Side-chain changes in a minibinder against a NifU C-terminal domain protein

The target is the NIF system FeS cluster assembly NifU C-terminal domain-containing protein of Peptoniphilus indolicus.

Target sequence: MSDKDLNIRVEDFIKSKVEPIISSHGGKINIKSIEDGVVTIALAGNCSYCPSAQITTEEIVKSKVVEEFKGEIIDVRLYTDISDKMWEYAKTFLRHE

Starting binder sequence: SLEKMEKEGASPKDIFLEIMRILEKARKSKKKLEEILELAKRLARIHDRFAKKNANASKEKRENIKLLHKLIISLYAFIRERMNN

The two are predicted to dock like this:
Amino acid sequence: MSDKDLNIRVEDFIKSKVEPIISSHGGKINIKSIEDGVVTIALAGNCSYCPSAQITTEEIVKSKVVEEFKGEIIDVRLYTDISDKMWEYAKTFLRHE
Amino acid sequence: SLEKMEKEGASPKDIFLEIMRILEKARKSKKKLEEILELAKRLARIHDRFAKKNANASKEKRENIKLLHKLIISLYAFIRERMNN
């Protein structure tokens, strides 16, 4: 009950108070998980190809969410899906030279 | 170097090599992780400029740009995690 309630409260806060700050650039925030006080997010929209914009947005979201949910949320992090297989593929990128 | 890439532009290979260099620094040391994180942020801005210049590039080049984007985010996340441990 309390974990599910926290998820709902965090999602509502992000959608109502945080997304409007970034929506002028077409960004959307998707919550991937909330575990052990850490919210994992993914960004979608116009900023999906801009790593510096994603990093800046993550820092803004972290600041707002941690302040609002002090004592319950300790961090916000970007979701990553890079595997060892993708790192090995990226290395072949260099071998073509 | 980051300074050269900021001044003169970068190729995908330059960006990838710098990702690996920064990753190696972060793996070897828990000291100065804040400085190493700043290097990753500078590289992200270099990549942003490169991606903008190549918005209409070939499919292959756009896919390489997307891969580099994911690698930069993974690098940033790795450094952040080490700063918290």

All structures and effects on binding described here come from computational prediction, not from laboratory measurement.

1. Applied to the starting binder, which serves as the first template, K41M+R45L+I72F is predicted to disfavor binding. In the template, K41 lies against target I55 and forms a salt bridge with target E59, R45 grazes target S52, and I72 rests on target P51. The changed binder cannot be placed with confidence, so its contacts are unknown. Lost charge pairing or crowding by phenylalanine could be responsible.

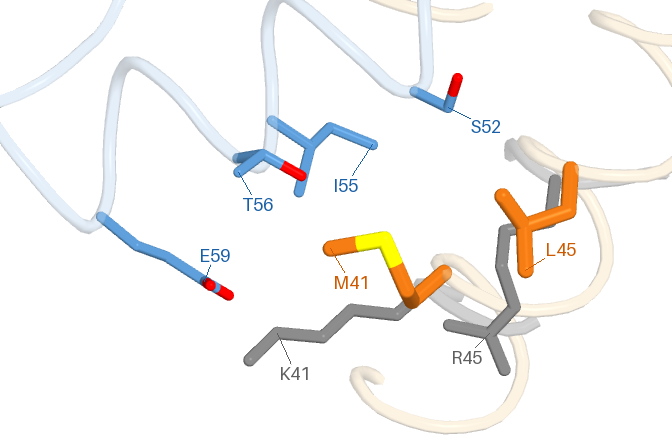
K41M and R45L near target S52, I55, T56 and E59, with old side chains in gray, new ones in orange and target residues in blue. Dashes in these pictures mark polar contacts in a single prediction; the text follows the consensus of the predictions, so the two can differ.

2. The A77E mutant is predicted to bind far more avidly than the template. Alanine only brushes target T80, whereas glutamate reaches target R77 and L78 and hydrogen-bonds to the L78 backbone. Binder K70 also gains a salt bridge with target D81, and binder I73 meets target T80. Anchoring the fourth helix to this target strand appears to outweigh the like charge of nearby target E58. This design becomes the template.

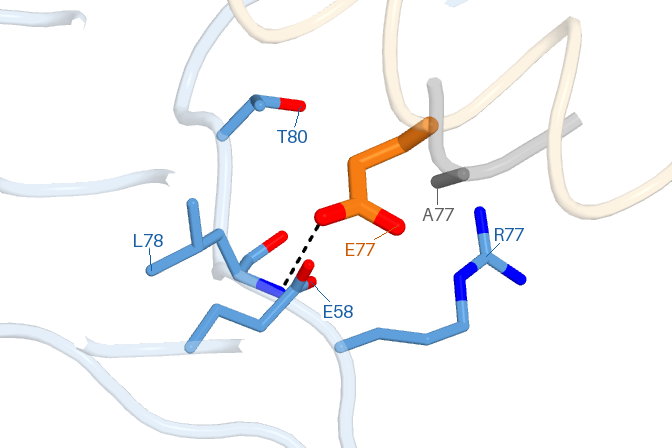
A77E with target E58, R77, L78 and T80.

3. Should I36D be made, predicted recognition of the target will deteriorate. Neither side chain at this third-helix position makes steady contact with the target. Elsewhere, binder L67 gains contact with target Y89 and binder K70 loses its packing against target D81. These shifts explain little, though a charge in place of isoleucine may unsettle the binder's own fold. The template stands.

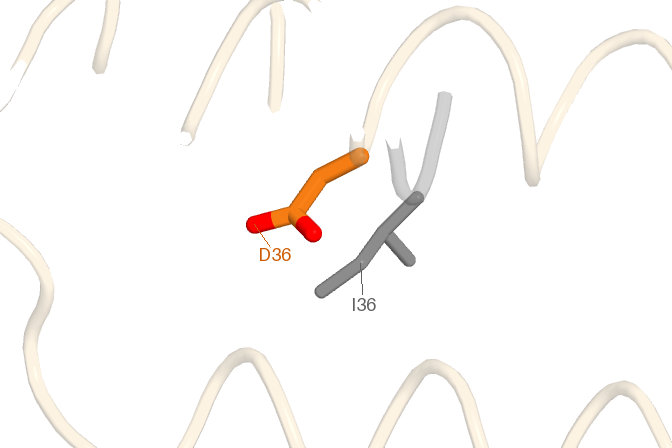
I36D, with no target residue close enough to be drawn.

4. Applied to the template, E60K is roughly binding-neutral in the model. The glutamate has no lasting target contact, and lysine only skims target E97. Binder K13 gains contact with that same residue, while binder Y76 loses a hydrogen bond to target E59. Charge at this peripheral position seems to matter little, and the change is not retained.

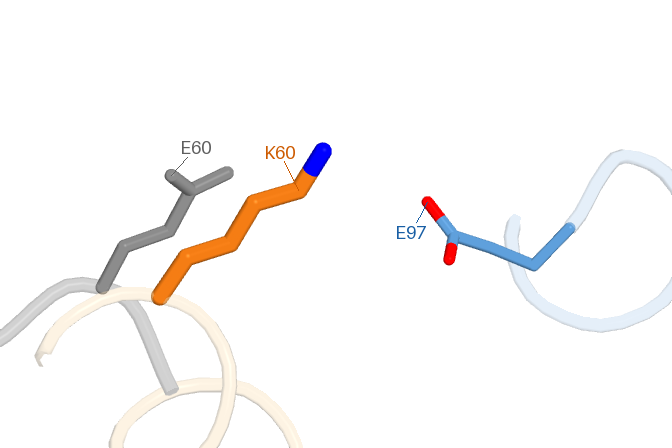
E60K with target E97.

5. The S74A+E77Q mutant is expected to bind less avidly than the template. Position 74 trades contact with target W87 for target I82. Glutamine at 77 still lies against target R77 and L78, but hydrogen-bonds to target E58 instead of the L78 backbone. The lost backbone bond may be costly, although the two changes cannot be separated. Neither is kept.

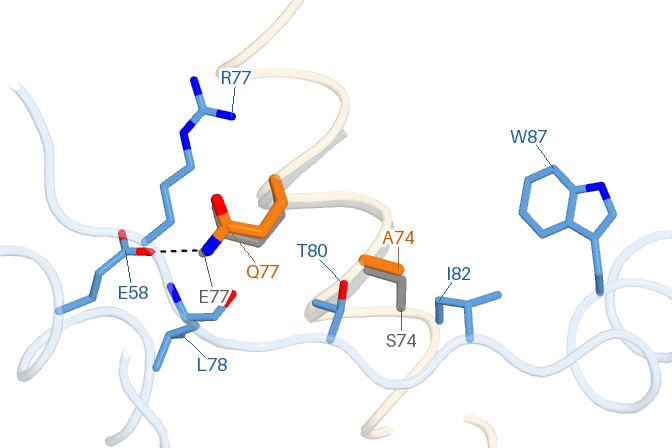
E77Q and S74A with target E58, R77, L78, T80, I82 and W87.

6. Should L71K+E77L be made, modelled recognition will deteriorate sharply. Binder L71 sits among target I82, W87 and A90, a nonpolar patch poorly suited to a charge, and lysine makes no steady contact there. Leucine at 77 touches target L78 and T80, but its side chain cannot hydrogen-bond and the link to the backbone disappears. Both losses plausibly contribute, and the template remains.

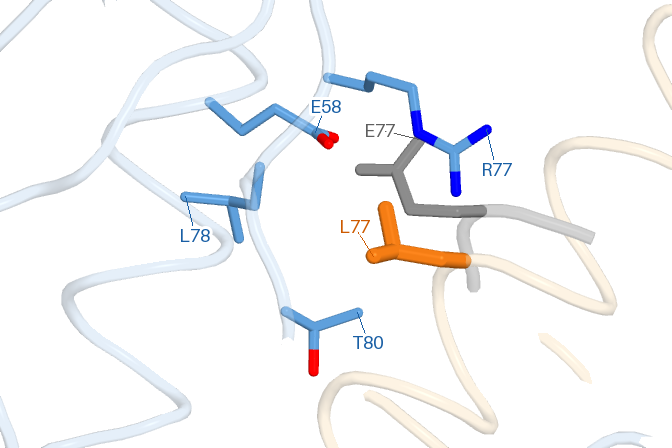
E77L with target E58, R77, L78 and T80.

7. Applied to the template, E77N+R80K is computed to disfavor binding. Lysine preserves the arginine's salt bridges with target E58 and D75 and its hydrogen bond to the target V76 backbone. The shorter asparagine keeps the bond to the target L78 backbone but no longer packs against target R77 or L78. That bond alone therefore seems insufficient, and reach may also count. The pair is set aside.

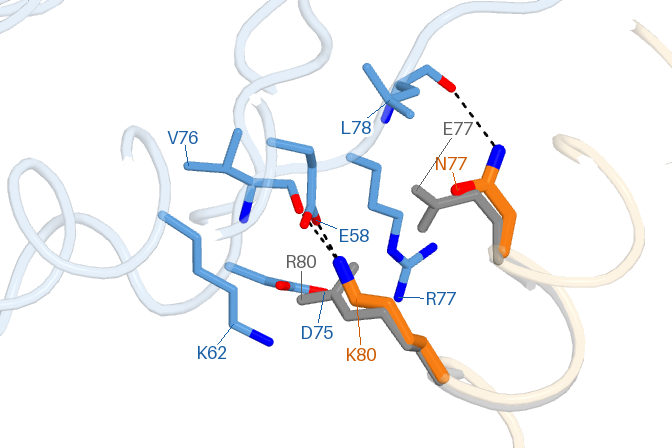
R80K and E77N with target E58, K62, D75, V76, R77 and L78.

8. The R21V+K70R+E77Q mutant is predicted to bind far less avidly than the template. Position 21 stays clear of the target. Arginine at 70 keeps the salt bridge with target D81 but loses the lysine's packing against target D81 and I82. Glutamine at 77 holds only a hydrogen bond to target E58. A looser grip on the strand and its adjoining loop is a likely cause, and the template is unchanged.

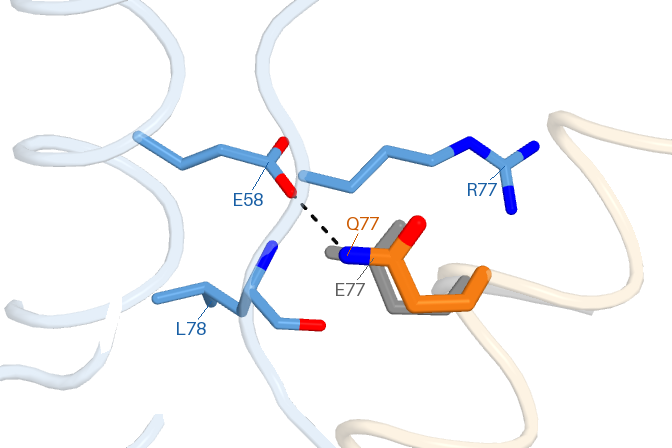
E77Q with target E58, R77 and L78.

9. Should K70T+E77Y be made, computed recognition will deteriorate greatly. Threonine touches target I82 but cannot form the salt bridge with target D81. Tyrosine retains the glutamate's packing and backbone bond and adds a hydrogen bond to target E58. However, binder R80 loses its bond to the target V76 backbone and binder I73 leaves target T80, suggesting that the ring may displace its neighbors. Neither change is adopted.

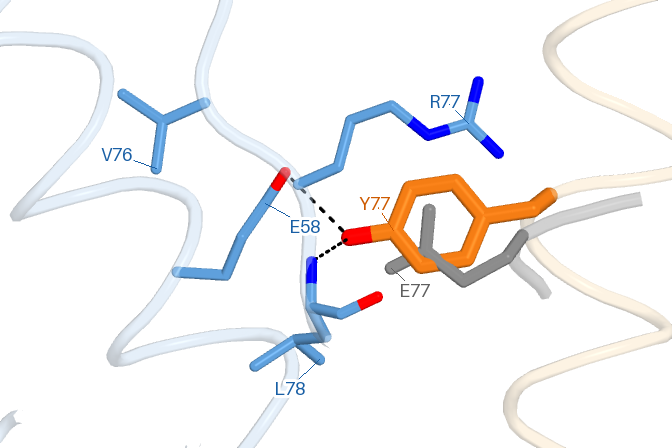
E77Y with target E58, V76, R77 and L78.

10. Applied to the template, E24Q+K70F disfavors binding in the prediction. Position 24 has no steady target contact in either form. Phenylalanine gives up the salt bridge with target D81 and lies against target Y49, T80 and I82. Binder K41 and H69 meanwhile lose contact with target I55 and C50, respectively, so the ring may shift the fit more than it fills it. The template is retained.

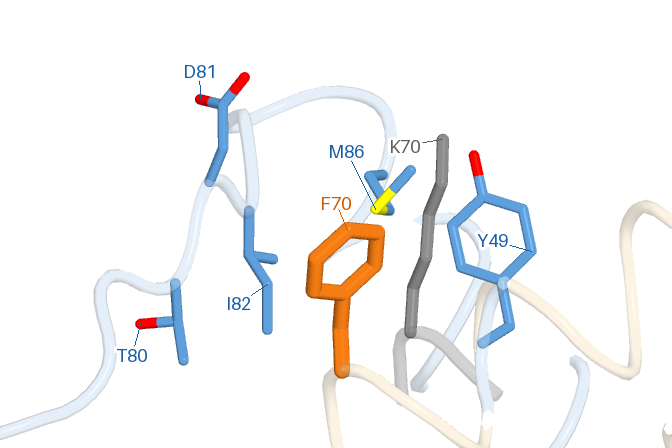
K70F with target Y49, T80, D81, I82 and M86.

11. The L23K+E35I+L39D mutant is expected to bind more avidly than the template. None of the original residues contacts the target steadily, and of the new ones only K23 grazes it, at W87. The effect is probably indirect: binder F16 gains target A90 and K91, and binder N64 gains target F93. The salt bridge between binder K70 and target D81 disappears, so it seems dispensable. No single change can be credited, and all three enter the template.

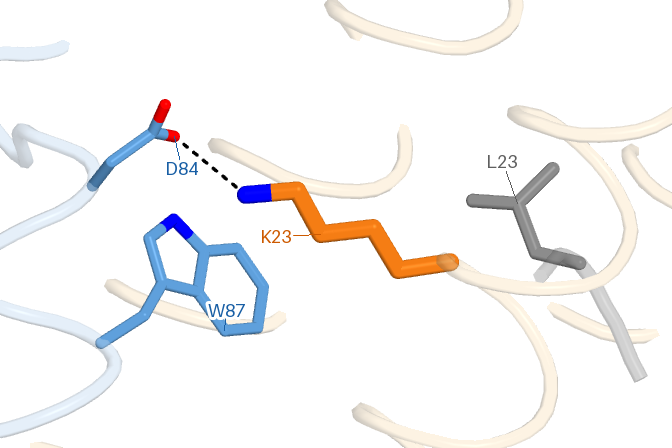
L23K with target D84 and W87, the old binder laid onto the new pose.

12. Should L68M+S74E+Y76R be made, predicted recognition will deteriorate severely. In the template, L68 makes no steady target contact, S74 rests on target T80, and Y76 covers target I55 while hydrogen-bonding to target E58. No reliable arrangement of the new complex emerges. Replacing a small residue and an aromatic one with long, charged side chains may be the cause. The design is discarded.

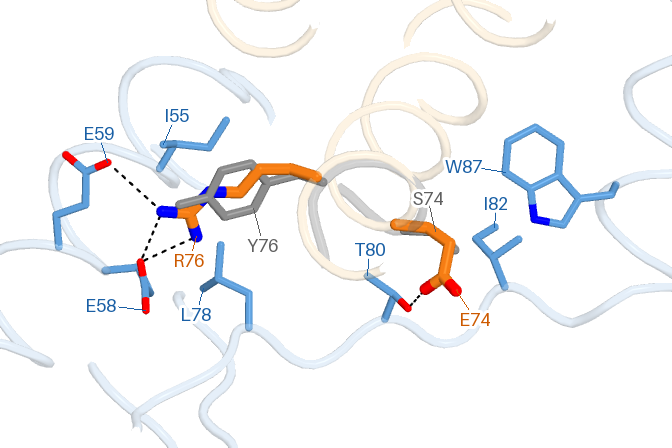
Y76R and S74E with target I55, E58, E59, L78, T80, I82 and W87.

13. Applied to the template, I73F+S74A+L75M is predicted to disfavor binding strongly. Binder I73 nestles among target P51, Q54, I55, L78 and T80, and phenylalanine keeps all but P51. Alanine at 74 leaves target T80 and only brushes target I82, while position 75 stays out of contact. Binder Y76 loses its bond to target E58 and binder E77 its packing against target R77, as might follow if the ring wedged the helix outward. The template stands.

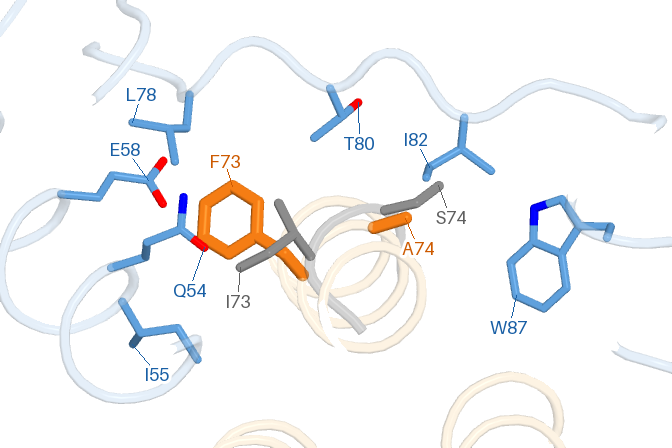
I73F and S74A with target Q54, I55, E58, L78, T80, I82 and W87.

14. The A44M+E60A mutant is modelled as binding less avidly than the template. Position 60 is out of contact before and after. Methionine keeps the alanine's contact with target P51 and extends to target I55, but binder K41 loses I55 and binder Y76 its bond to target E58. The longer side chain seems to compete for occupied space. Neither change is carried forward.

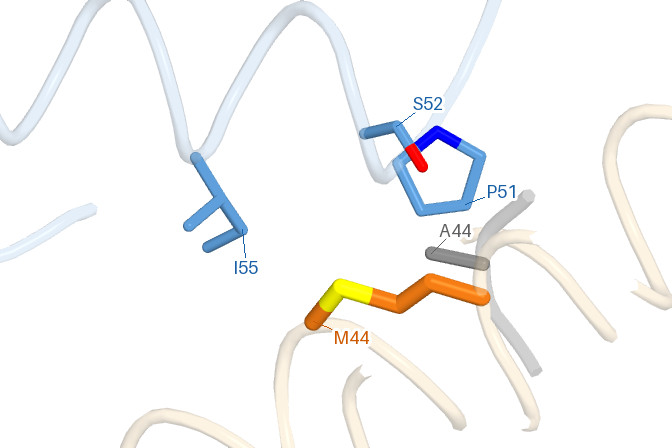
A44M with target P51, S52 and I55.

15. Should L67M+S74Y+R80Y be made, expected recognition will deteriorate markedly. Position 67 moves from target A90 to M86 and Y89, and position 74 from target T80 to I82 and W87. Tyrosine at 80 hydrogen-bonds to target K62 and D75, but forfeits the salt bridges with target E58 and D75 and the bond to the target V76 backbone. A neutral ring probably serves this acidic pair poorly, though bulk at 74 may share the blame. The template remains.

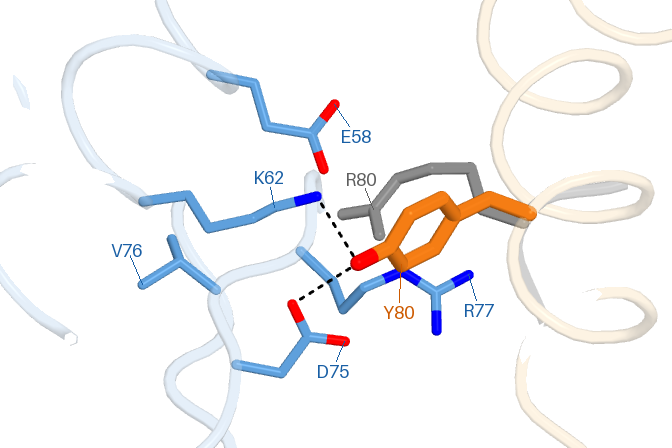
R80Y with target E58, K62, D75, V76 and R77.

16. Applied to the template, N84D is computed to be about binding-neutral. Asparagine, near the binder's C-terminus, hydrogen-bonds to target D75. Aspartate instead forms a salt bridge with target R77 while sitting close to the like charge of target D75. Attraction and repulsion appear to cancel, and asparagine is kept.

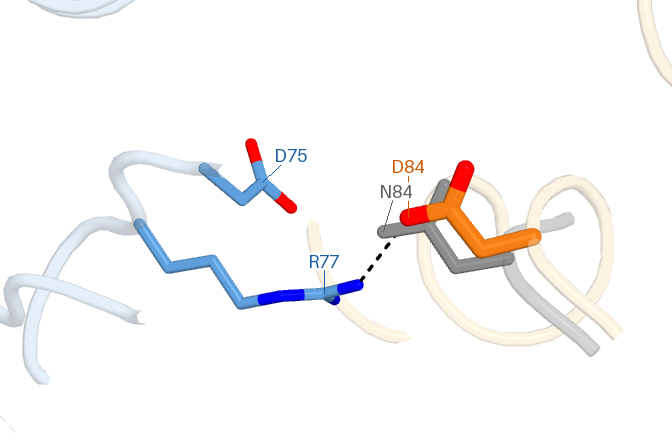
N84D with target D75 and R77.

17. The R27M+S74V mutant is predicted to bind less avidly than the template. Position 27 has no steady target contact either way. Valine touches target T80 as serine does, but binder I73 loses target Q54. A branched side chain may sit awkwardly here, although the contacts offer only a weak explanation. The template is unchanged.

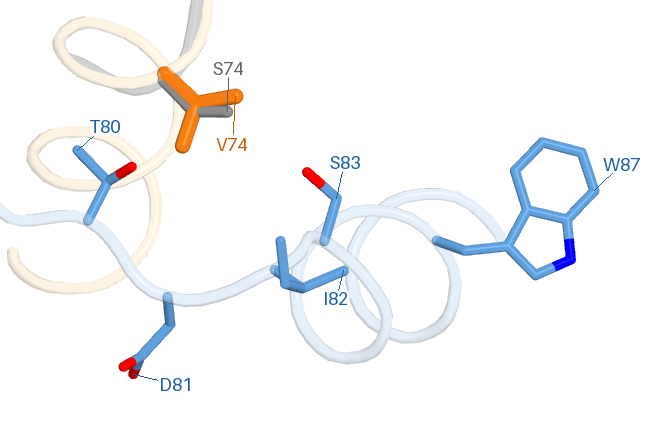
S74V with target T80, D81, I82, S83 and W87.

18. Should E34K+N54H+E77Q be made, modelled recognition will deteriorate steeply. Positions 34 and 54 remain out of contact. Glutamine again hydrogen-bonds to target E58, abandoning target R77 and L78, while binder I73 and S74 lose target Q54 and T80, respectively. Every design containing Q77 lacks the bond to the target L78 backbone, which implicates this change without isolating it. Glutamate stays in the template.

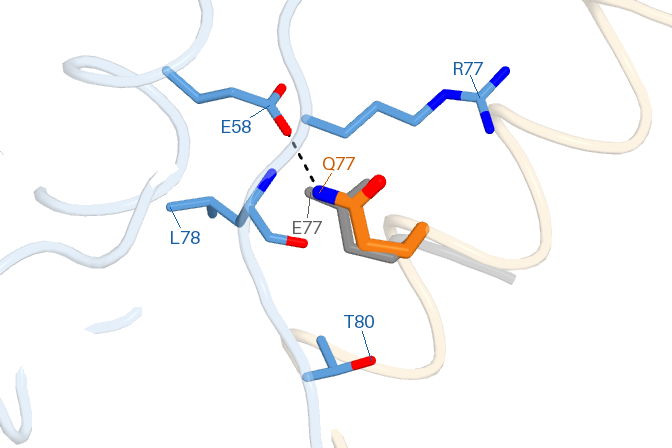
E77Q with target E58, R77, L78 and T80.

19. Applied to the template, E60K+H69S is predicted to favor binding. Lysine at the previously uninvolved position 60 just reaches target Y89. Serine keeps the histidine's contacts with target Y49 and P51, gives up target C50 and Q54, and hydrogen-bonds to the target S48 backbone. Binder H47 and D48 gain bonds to the backbone of target Y49 and S52, respectively, as though the smaller residue lets this loop approach. Since E60K alone is neutral on an earlier template, H69S is the likelier contributor. Both are retained.

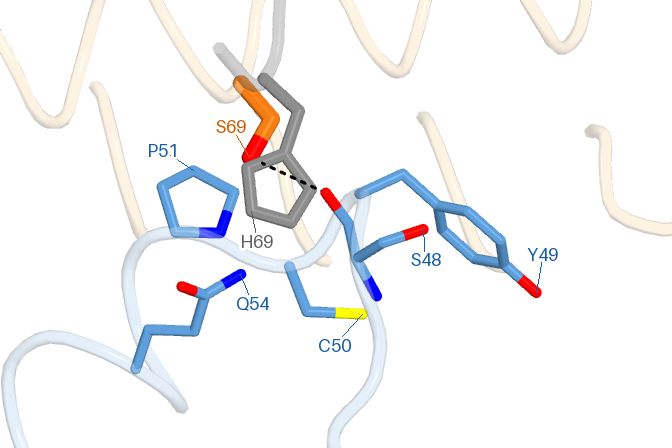
H69S with target S48, Y49, C50, P51 and Q54.

Design 19 is the best overall, carrying L23K+E35I+L39D+E60K+H69S+A77E. It is predicted to bind far better than the starting binder, and its interface is modelled with confidence.

Final binder sequence: SLEKMEKEGASPKDIFLEIMRIKEKARKSKKKLEIILEDAKRLARIHDRFAKKNANASKKKRENIKLLSKLIISLYEFIRERMNN

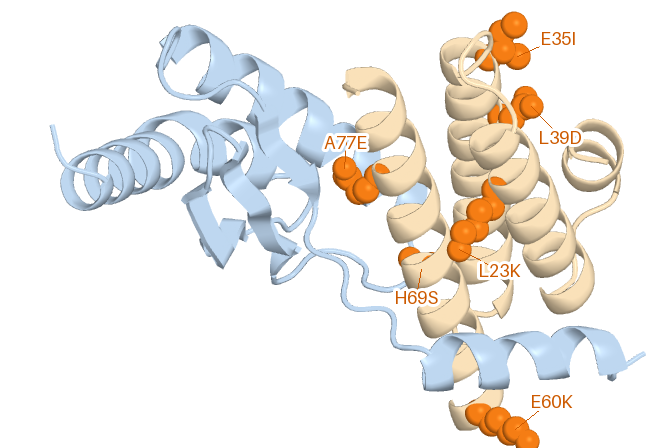
The whole final complex, with the target in pale blue, the binder in pale orange and side chains that differ from the start as orange spheres.

The predictions favor a binder that engages three regions of this target. Along the strand from target D75 to L78, they favor glutamate at binder position 77, bonded to the backbone, and arginine at 80, paired with target E58 and D75. The gain from glutamate over alanine is the only one traced to a single change. Beside these residues, binder Y76 supplies a ring for target I55 and a hydroxyl for target E58, and binder K41 pairs with target E59.

Around target S48 to S52, the predictions favor a close fit: alanine at binder position 44, serine at 69, isoleucines at 72 and 73 against target P51, and H47 and D48 bonding to the target backbone. On the target helix bearing W87, A90, F93 and L94, they favor nonpolar cover from binder F16, L17, M20, L67, L68 and L71, although most of these are supported by contacts alone.

The changes to avoid, inferred largely from combined designs, are added bulk at binder positions 44, 72 and 73, a charge at 71, loss of the ring at 76 or the positive charge at 80, and replacement of K70, S74 or E77. Positions away from the interface also need care, since aspartate at 36 weakens predicted binding without making any steady contact with the target.